Student: Which surface of the target does this nanobody cover? The target is a MIP18 family-like domain-containing protein from Candidatus Woykebacteria, possibly one domain of it.
Target sequence: MTTAVTDTHVQRAISELQAVITERYPTATFDVTAGEDEPTAIHLRTTVDLDDPDEVLDLVIDRVLAFQVEQGIPVHVIPLRTPKRLAQLLKQTSAQQTPAALIGVDVQ
Starting binder sequence: EVQLVESGGGLVQAGESLRLSCAASGSTSGISYMGWYRQPPGKQREGVAAIASSGFKMYAESVKGRFAISKANAKNTVYLQMNSLRPEDTAVYYCKVFQGGRDYWGQGTQVTVSS

This is the structural model for those sequences.
Amino acid sequence: MTTAVTDTHVQRAISELQAVITERYPTATFDVTAGEDEPTAIHLRTTVDLDDPDEVLDLVIDRVLAFQVEQGIPVHVIPLRTPKRLAQLLKQTSAQQTPAALIGVDVQ
Amino acid sequence: EVQLVESGGGLVQAGESLRLSCAASGSTSGISYMGWYRQPPGKQREGVAAIASSGFKMYAESVKGRFAISKANAKNTVYLQMNSLRPEDTAVYYCKVFQGGRDYWGQGTQVTVSS
């Protein structure tokens, strides 16, 4: 009837998750990928402009678990920070380490 | 990364009960949900039950009313109480933890239900 990647049930699950997420987080963007460890698993990579992107998973966890456990649809939502917010986080981390690293490079 | 250790499997007669445990160790902060899957002989692995960090629970239709999932947050441990066991519940049961955007799986524990 359907293949795992193009399964109509998988596509509807992805569309439902995207709709629920976009309603709450209108600037969210998505990238659908297959899981490397489980090729039949589908990852809905969800990029949001939040300090804690896990809020996205909390929003949809009931649907995710129902798809996985009740319906056997192997979807995951993978919340990610925007590139801009990630860069800001890395600058904060680098600034804390860079002064120490530049001055005390040979400490240990 | 997360290491998982399942226990509590065994051989029982139909109608009896078992309680499975899965202890998570390692990088256990930020566990999003934990759950149980099973692989019956000659069949694909299937979902049994899951519990989110919030306490939200989900069950496969075939086990609703007979199985109960719970967790002990202080121990990073998830339990599966399996009541009214049937021969068709015979399977290797696997614990799964979703943490840091990755699935982590236990080694599996055998449950065998004789008629």

Tutor: Mostly one helix and a neighbouring strand. The target's L57, I61, L65 and V69 give the helix a greasy stripe, with acidic D62 and E70 and polar Q68 close by. The strand adds H76 and I78, and a loop brings in E38. On the binder, Y33, A50, A52, F56 and M58 meet the helix, while F98 reaches L57 and the strand. K64 pairs with the target's E70. Binder residues are counted straight along the chain, not by an antibody numbering scheme. Every structure and every outcome we discuss is computed, not measured.

Student: Let's start with M58W. In the parent sequence, here the starting design, M58 in CDR2 touches the target's L65, A66, V69 and E70. Does the M58W variant weaken or strengthen the association of the binder with the target?

Tutor: It weakens it, by a wide margin in the predictions. The model finds no placement for W58 that can be trusted, so there are no new contacts to read. Tryptophan is much bulkier than methionine, and may simply be too large for this spot. The parent sequence stays as it is.

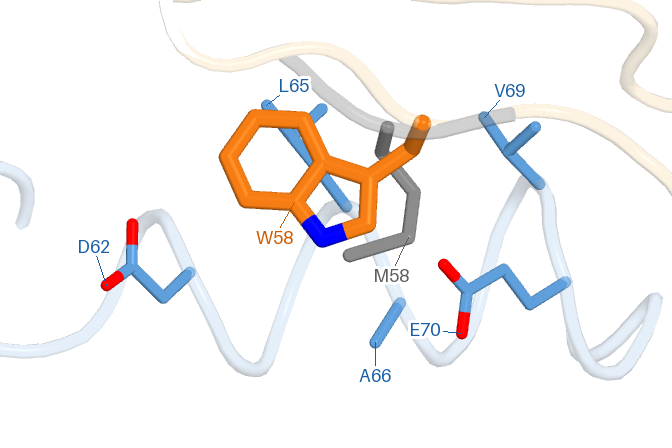
Close-up of M58W with the target's D62, L65, A66, V69 and E70; the old side chain is gray, the new one orange and the target's residues blue. The close-ups each come from a single predicted structure, whose polar contacts are dashed; a bond that most other predictions lack is treated as absent in the text.

Student: Next is Y33F. Y33 in CDR1 lies against the target's I61 and L65 and hydrogen-bonds to Q68 and H76. I'm curious whether Y33F leaves the target bound more firmly than the parent sequence does.

Tutor: No, much less firmly, by prediction. F33 has no reliable pose. Phenylalanine keeps the ring but lacks tyrosine's hydroxyl, so the likely cost is polar contact with Q68 and H76. Y33 stays.

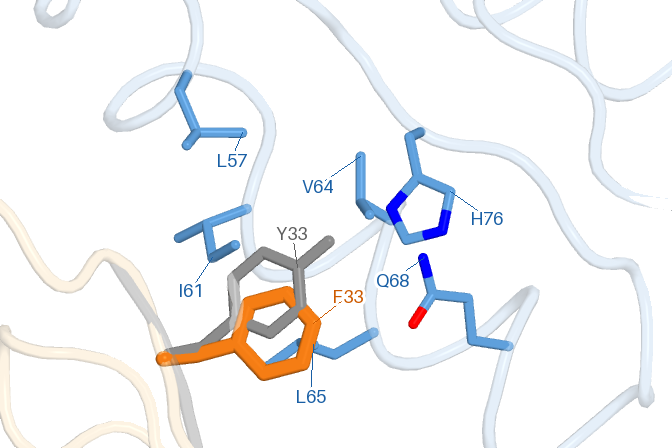
Close-up of Y33F, laid onto the earlier design's pose, with the target's L57, I61, V64, L65, Q68 and H76.

Student: What about Y33L, which replaces the same tyrosine, with the same four partners? What does it do to the binder's affinity for the target?

Tutor: It lowers the predicted affinity, again by a lot. The model can't settle L33 with any confidence. Leucine is greasy enough for I61 and L65, but it has neither the ring nor the hydroxyl, which probably leaves Q68 and H76 unanswered. The parent sequence is unchanged.

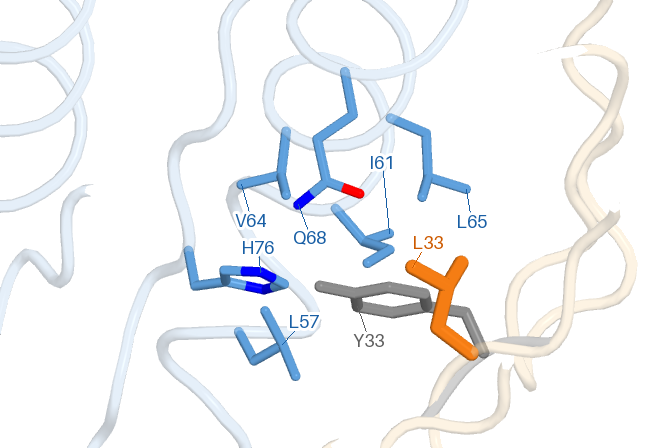
Close-up of Y33L, laid onto the earlier design's pose, with the target's L57, I61, V64, L65, Q68 and H76.

Student: Now two edits together: G30R in CDR1 and K57T in CDR2. Neither G30 nor K57 has a steady contact with the target. Relative to the parent sequence, would the pair be expected to raise or lower binding?

Tutor: Raise it, most likely. R30 now forms a salt bridge with the target's D52, while T57 still touches nothing steadily. Y33 loses its hydrogen bond to H76 but keeps the one to Q68. A positive side chain suits this acidic edge, so R30 may be helping, but the two edits came together and neither can be given the credit. Both are carried forward into a new parent sequence.

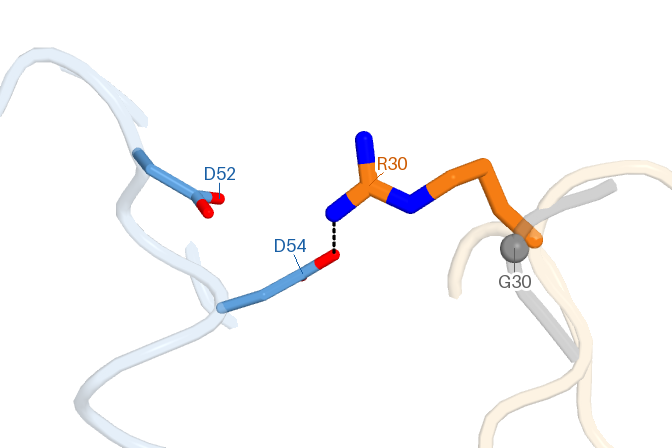
Close-up of G30R with the target's D52 and D54.

Student: From that new parent sequence, take F56K. F56 in CDR2 rests against the target's D62 and L65. Would you rate F56K as positive, negative or null for affinity?

Tutor: Negative, most likely, though the predicted drop is not among the large ones. K56 does gain a salt bridge with D62, but its contact with L65 is gone. My inference is that the new charge pair doesn't make up for the lost aromatic ring. F56 remains.

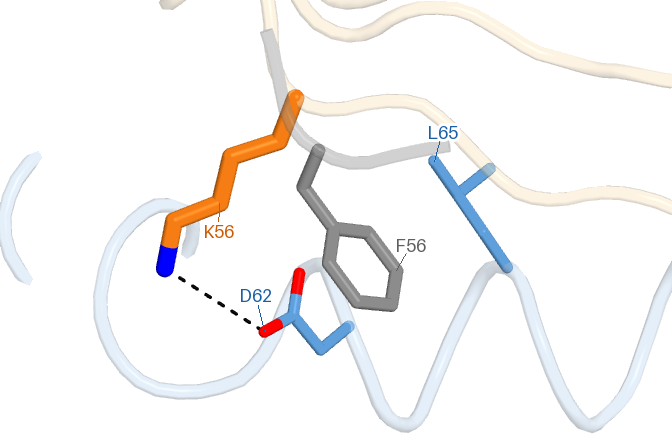
Close-up of F56K with the target's D62 and L65.

Student: Over in CDR3, F98 sits against the target's L57 and I78. What is the impact of F98L on the binding strength of this binder?

Tutor: Predicted binding strength decreases sharply. No dependable pose emerges for L98. Leucine is still greasy but smaller and not aromatic, so it probably fills the space between helix and strand less well. F98 is kept.

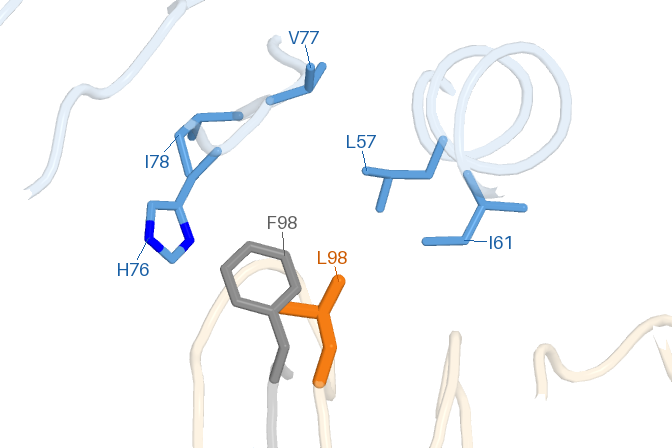
Close-up of F98L with the target's L57, I61, H76, V77 and I78.

Student: F98Y keeps a ring at that position, where F98 meets L57 and I78. Does this variant weaken or strengthen the association?

Tutor: It weakens it, and the predicted loss is again large. Y98 can't be placed with confidence either. Tyrosine adds a polar hydroxyl to a side chain whose neighbours, L57 and I78, are greasy, and that may be what counts against it. The parent sequence still holds F98.

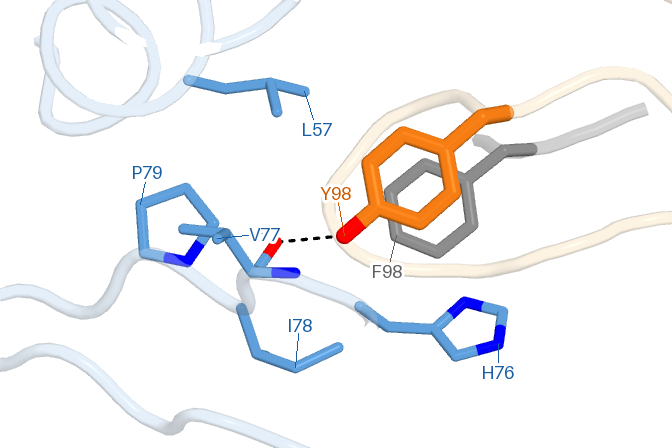
Close-up of F98Y with the target's L57, H76, V77, I78 and P79.

Student: A52 in CDR2 is a small residue touching the target's I61. Does A52F leave the target bound more firmly than the parent sequence does?

Tutor: No, far less firmly, according to the model. F52 ends up without a credible position. Phenylalanine would suit I61 by chemistry, so size is the likelier problem: a ring needs much more room than alanine's single methyl group. A52 stays.

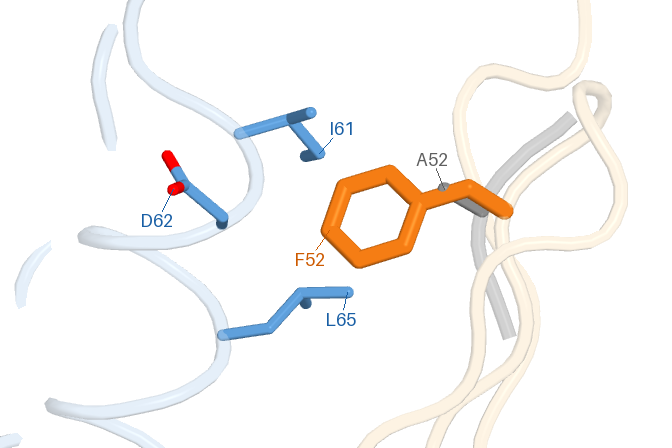
Close-up of A52F, laid onto the earlier design's pose, with the target's I61, D62 and L65.

Student: Back to Y33, which in the current parent sequence touches I61 and L65 and hydrogen-bonds to Q68. What does Y33W do to affinity?

Tutor: It lowers the predicted affinity heavily. The model offers no firm pose for W33. Tryptophan is aromatic, but it is larger than tyrosine and has no hydroxyl, so a ring alone doesn't seem to be enough here. The parent sequence doesn't change.

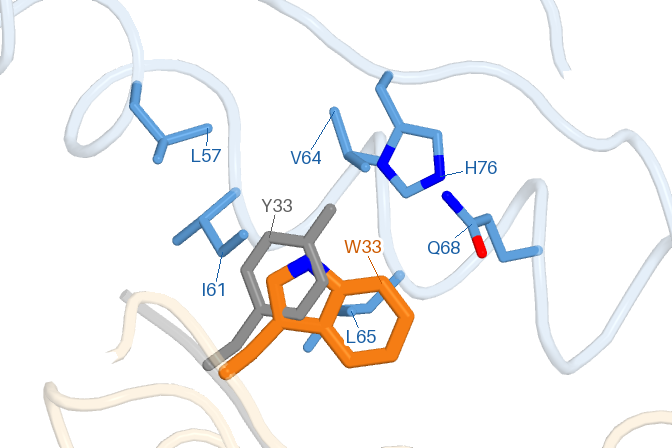
Close-up of Y33W with the target's L57, I61, V64, L65, Q68 and H76.

Student: And Y33G, which removes the side chain that meets I61, L65 and Q68? Would you expect it to raise or lower binding?

Tutor: Lower it, most likely, though the predicted fall is milder than for the other Y33 edits so far. G33 only grazes L65. The binder seems to resettle: S32 hydrogen-bonds to the target's D58 and touches I61, and F98 reaches I61 too. In exchange, F98 leaves I78, F56 leaves L65, and K64 loses its salt bridge with E70. The new contacts probably make up for only part of the missing tyrosine, which stays in the parent sequence.

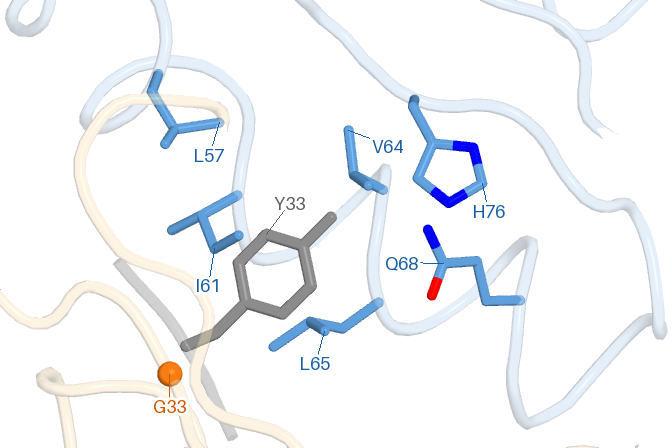
Close-up of Y33G with the target's L57, I61, V64, L65, Q68 and H76.

Student: M58 comes up again, still touching L65, A66, V69 and E70. How would you rate M58V: positive, negative or null?

Tutor: Positive, most likely. V58 keeps L65, V69 and E70 but gives up A66. Elsewhere F56 loses L65 and W105 loses the target's E38. With fewer contacts overall, the list doesn't explain the gain. All we can say is that a smaller greasy side chain still suits the helix's greasy stripe. V58 joins the parent sequence.

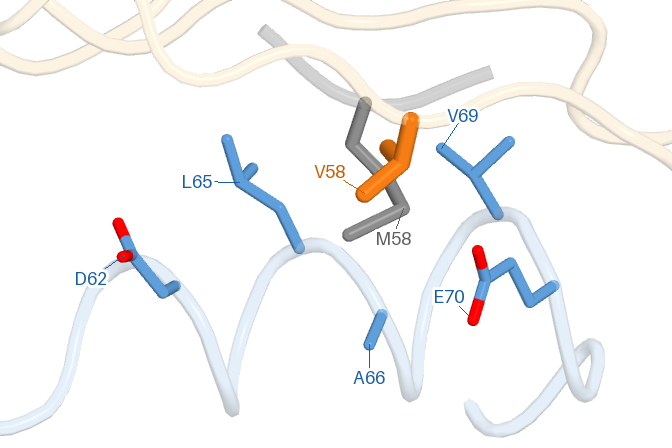
Close-up of M58V with the target's D62, L65, A66, V69 and E70.

Student: Another pair: R30G with V58A. In the parent sequence R30 now makes only slight contact with the target's D52, and V58 touches L65, V69 and E70. What is the impact on binding strength?

Tutor: Predicted binding strength decreases, and the fall is large. G30 has no steady contact, yet A58 keeps all three of V58's partners and F56 regains L65. Alanine is smaller and glycine removes a positive charge near acidic residues. Either change could matter, and the contacts don't say which. R30 and V58 both stay.

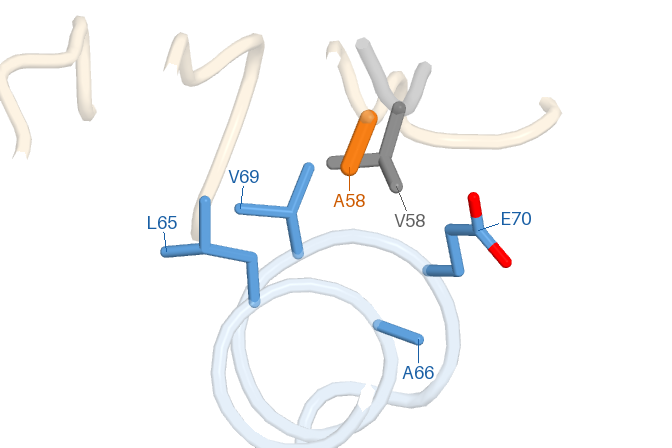
Close-up of V58A with the target's L65, A66, V69 and E70.

Student: Then F56Y together with F98L. F56 touches D62, and F98 lies against L57, H76 and I78. Does this variant weaken or strengthen the association?

Tutor: It weakens it, with a large predicted loss. Y56 still touches D62, but L98 makes only faint contact with L57 and I61. The damage spreads: A52 loses I61, K96 loses its hydrogen bond to Q68, and D103 loses its own to H76. The weak hold of L98 fits the earlier F98L result, but F56Y can't be judged separately. The parent sequence keeps both phenylalanines.

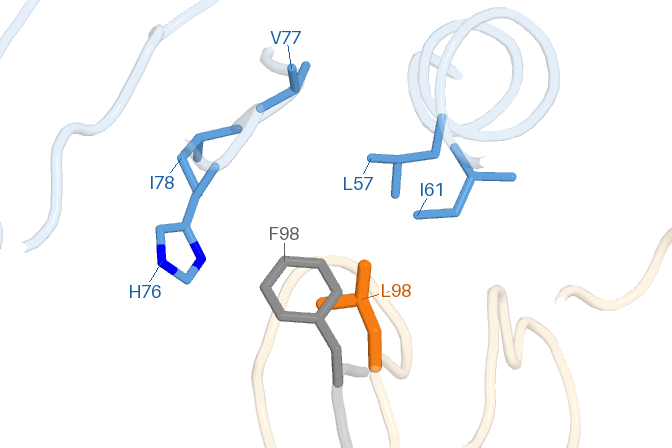
Close-up of F98L with the target's L57, I61, H76, V77 and I78.

Student: Next, Y33R with D103S. Y33 touches I61 and L65 and hydrogen-bonds to Q68. D103 in CDR3 hydrogen-bonds to H76 but sits near the target's E38, which is also negative. Is the target held more firmly than by the parent sequence?

Tutor: No, much less firmly, by prediction. Neither R33 nor S103 gets a trustworthy pose. Arginine puts a charge where tyrosine met greasy I61 and L65, which is a plausible cause, but the effect of D103S is hidden behind it. Neither edit is kept.

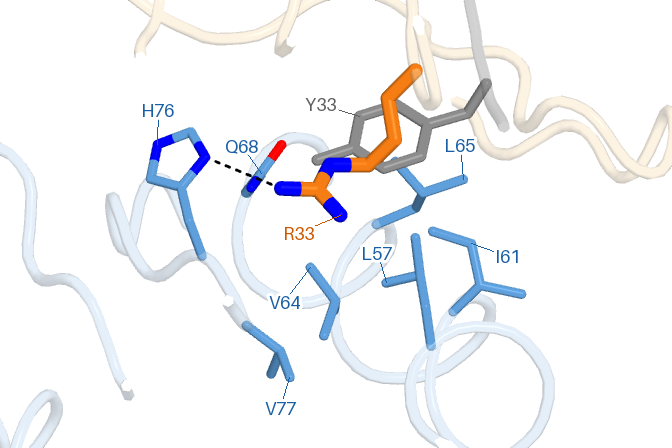
Close-up of Y33R with the target's L57, I61, V64, L65, Q68, H76 and V77.

Student: Y33F was tried on the starting design. What does it do to affinity in the current parent sequence, where Y33 has I61, L65 and the hydrogen bond to Q68?

Tutor: It lowers the predicted affinity, and once more by a lot. This time the pose is readable: F33 still rests against I61 and L65, but the hydrogen bond to Q68 is gone. That points to the hydroxyl as the likely loss, since it is all that separates the two side chains. Y33 stays.

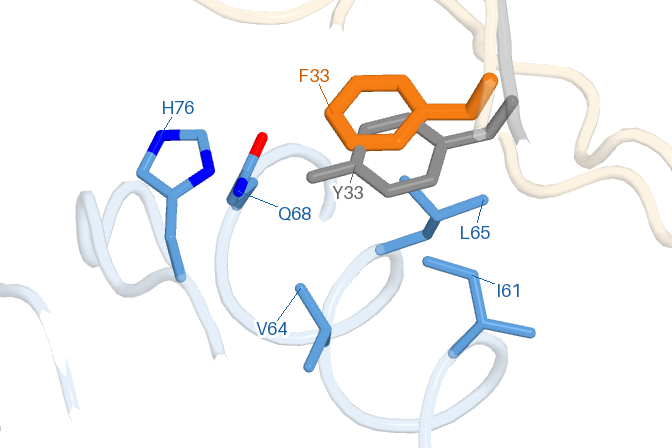
Close-up of Y33F with the target's I61, V64, L65, Q68 and H76.

Student: Consider F56E with V58I. F56 touches D62, and V58 touches L65, V69 and E70. Would the pair be expected to raise or lower binding?

Tutor: Lower it, most likely, and by a large amount. I58 keeps all of V58's partners, while E56 sets a negative charge beside negative D62. R102 gains a salt bridge with the target's D37 and W105 regains E38, but F98 loses L57. Repulsion at D62 is a reasonable suspect, though the two edits aren't separated. The parent sequence is unchanged.

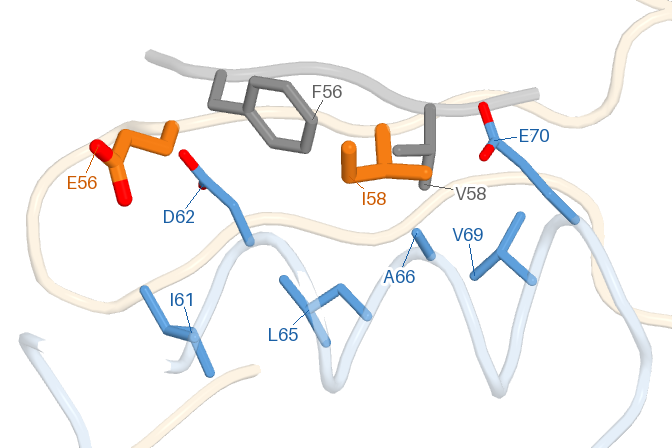
Close-up of V58I and F56E with the target's I61, D62, L65, A66, V69 and E70.

Student: Now D103T alone. D103 hydrogen-bonds to H76 and lies near E38. Positive, negative or null for affinity?

Tutor: Positive, most likely. T103 has only light contact with E38 and H76, so the hydrogen bond is lost. But threonine is uncharged, which probably relieves the repulsion from E38. W105 now touches E38, and Y33 also touches Q68. T103 is carried forward.

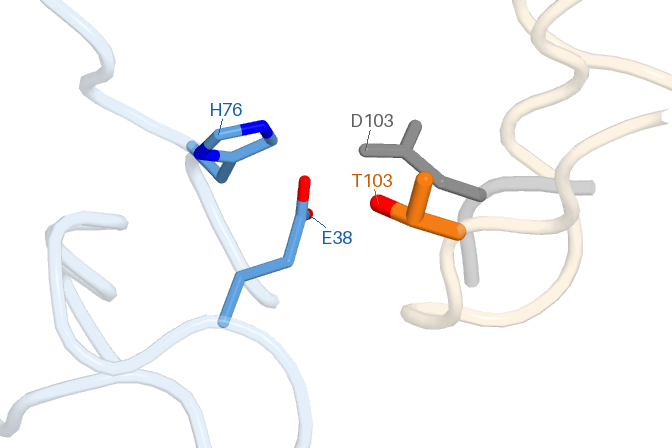
Close-up of D103T with the target's E38 and H76.

Student: So which design stands as the overall best?

Tutor: This one, carrying G30R, K57T, M58V and D103T, and predicted to bind far better than the start.
Final binder sequence: EVQLVESGGGLVQAGESLRLSCAASGSTSRISYMGWYRQPPGKQREGVAAIASSGFTVYAESVKGRFAISKANAKNTVYLQMNSLRPEDTAVYYCKVFQGGRTYWGQGTQVTVSS

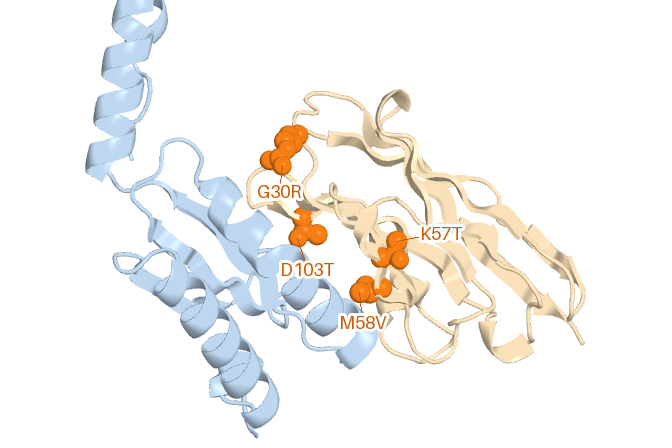
The whole final complex, with the target pale blue, the binder pale orange and the side chains that differ from the start shown as orange spheres.

Student: What does this target want from a binder, then?

Tutor: The predictions favor a tyrosine at 33 above all. Phenylalanine, leucine, tryptophan and glycine each do worse there, and arginine fails alongside another edit. The position seems to need a ring for I61 and L65 plus a hydroxyl for Q68. Position 98 favors phenylalanine against L57, H76 and I78: leucine and tyrosine both lose heavily.

In CDR2, keep 52 small beside I61. At 58, a modest greasy side chain suits L65 and V69. Valine is favored over methionine and tryptophan looks too big, while alanine and isoleucine were tried only with other edits. At 56, phenylalanine is favored over lysine, even though lysine pairs with D62. Glutamate there looks risky, but that rests on a paired edit.

Charge matters at the edges. An uncharged threonine at 103 is favored over aspartate near E38. Arginine at 30 pairs with D58 in the final model and probably helps, though it was never tested alone. K64 with E70, and K96 with Q68 and H76, also look worth keeping, but neither was varied.

What to avoid is extra bulk at 52 or 58, losing the tyrosine at 33 or the phenylalanine at 98, and placing negative charges beside the target's acidic residues.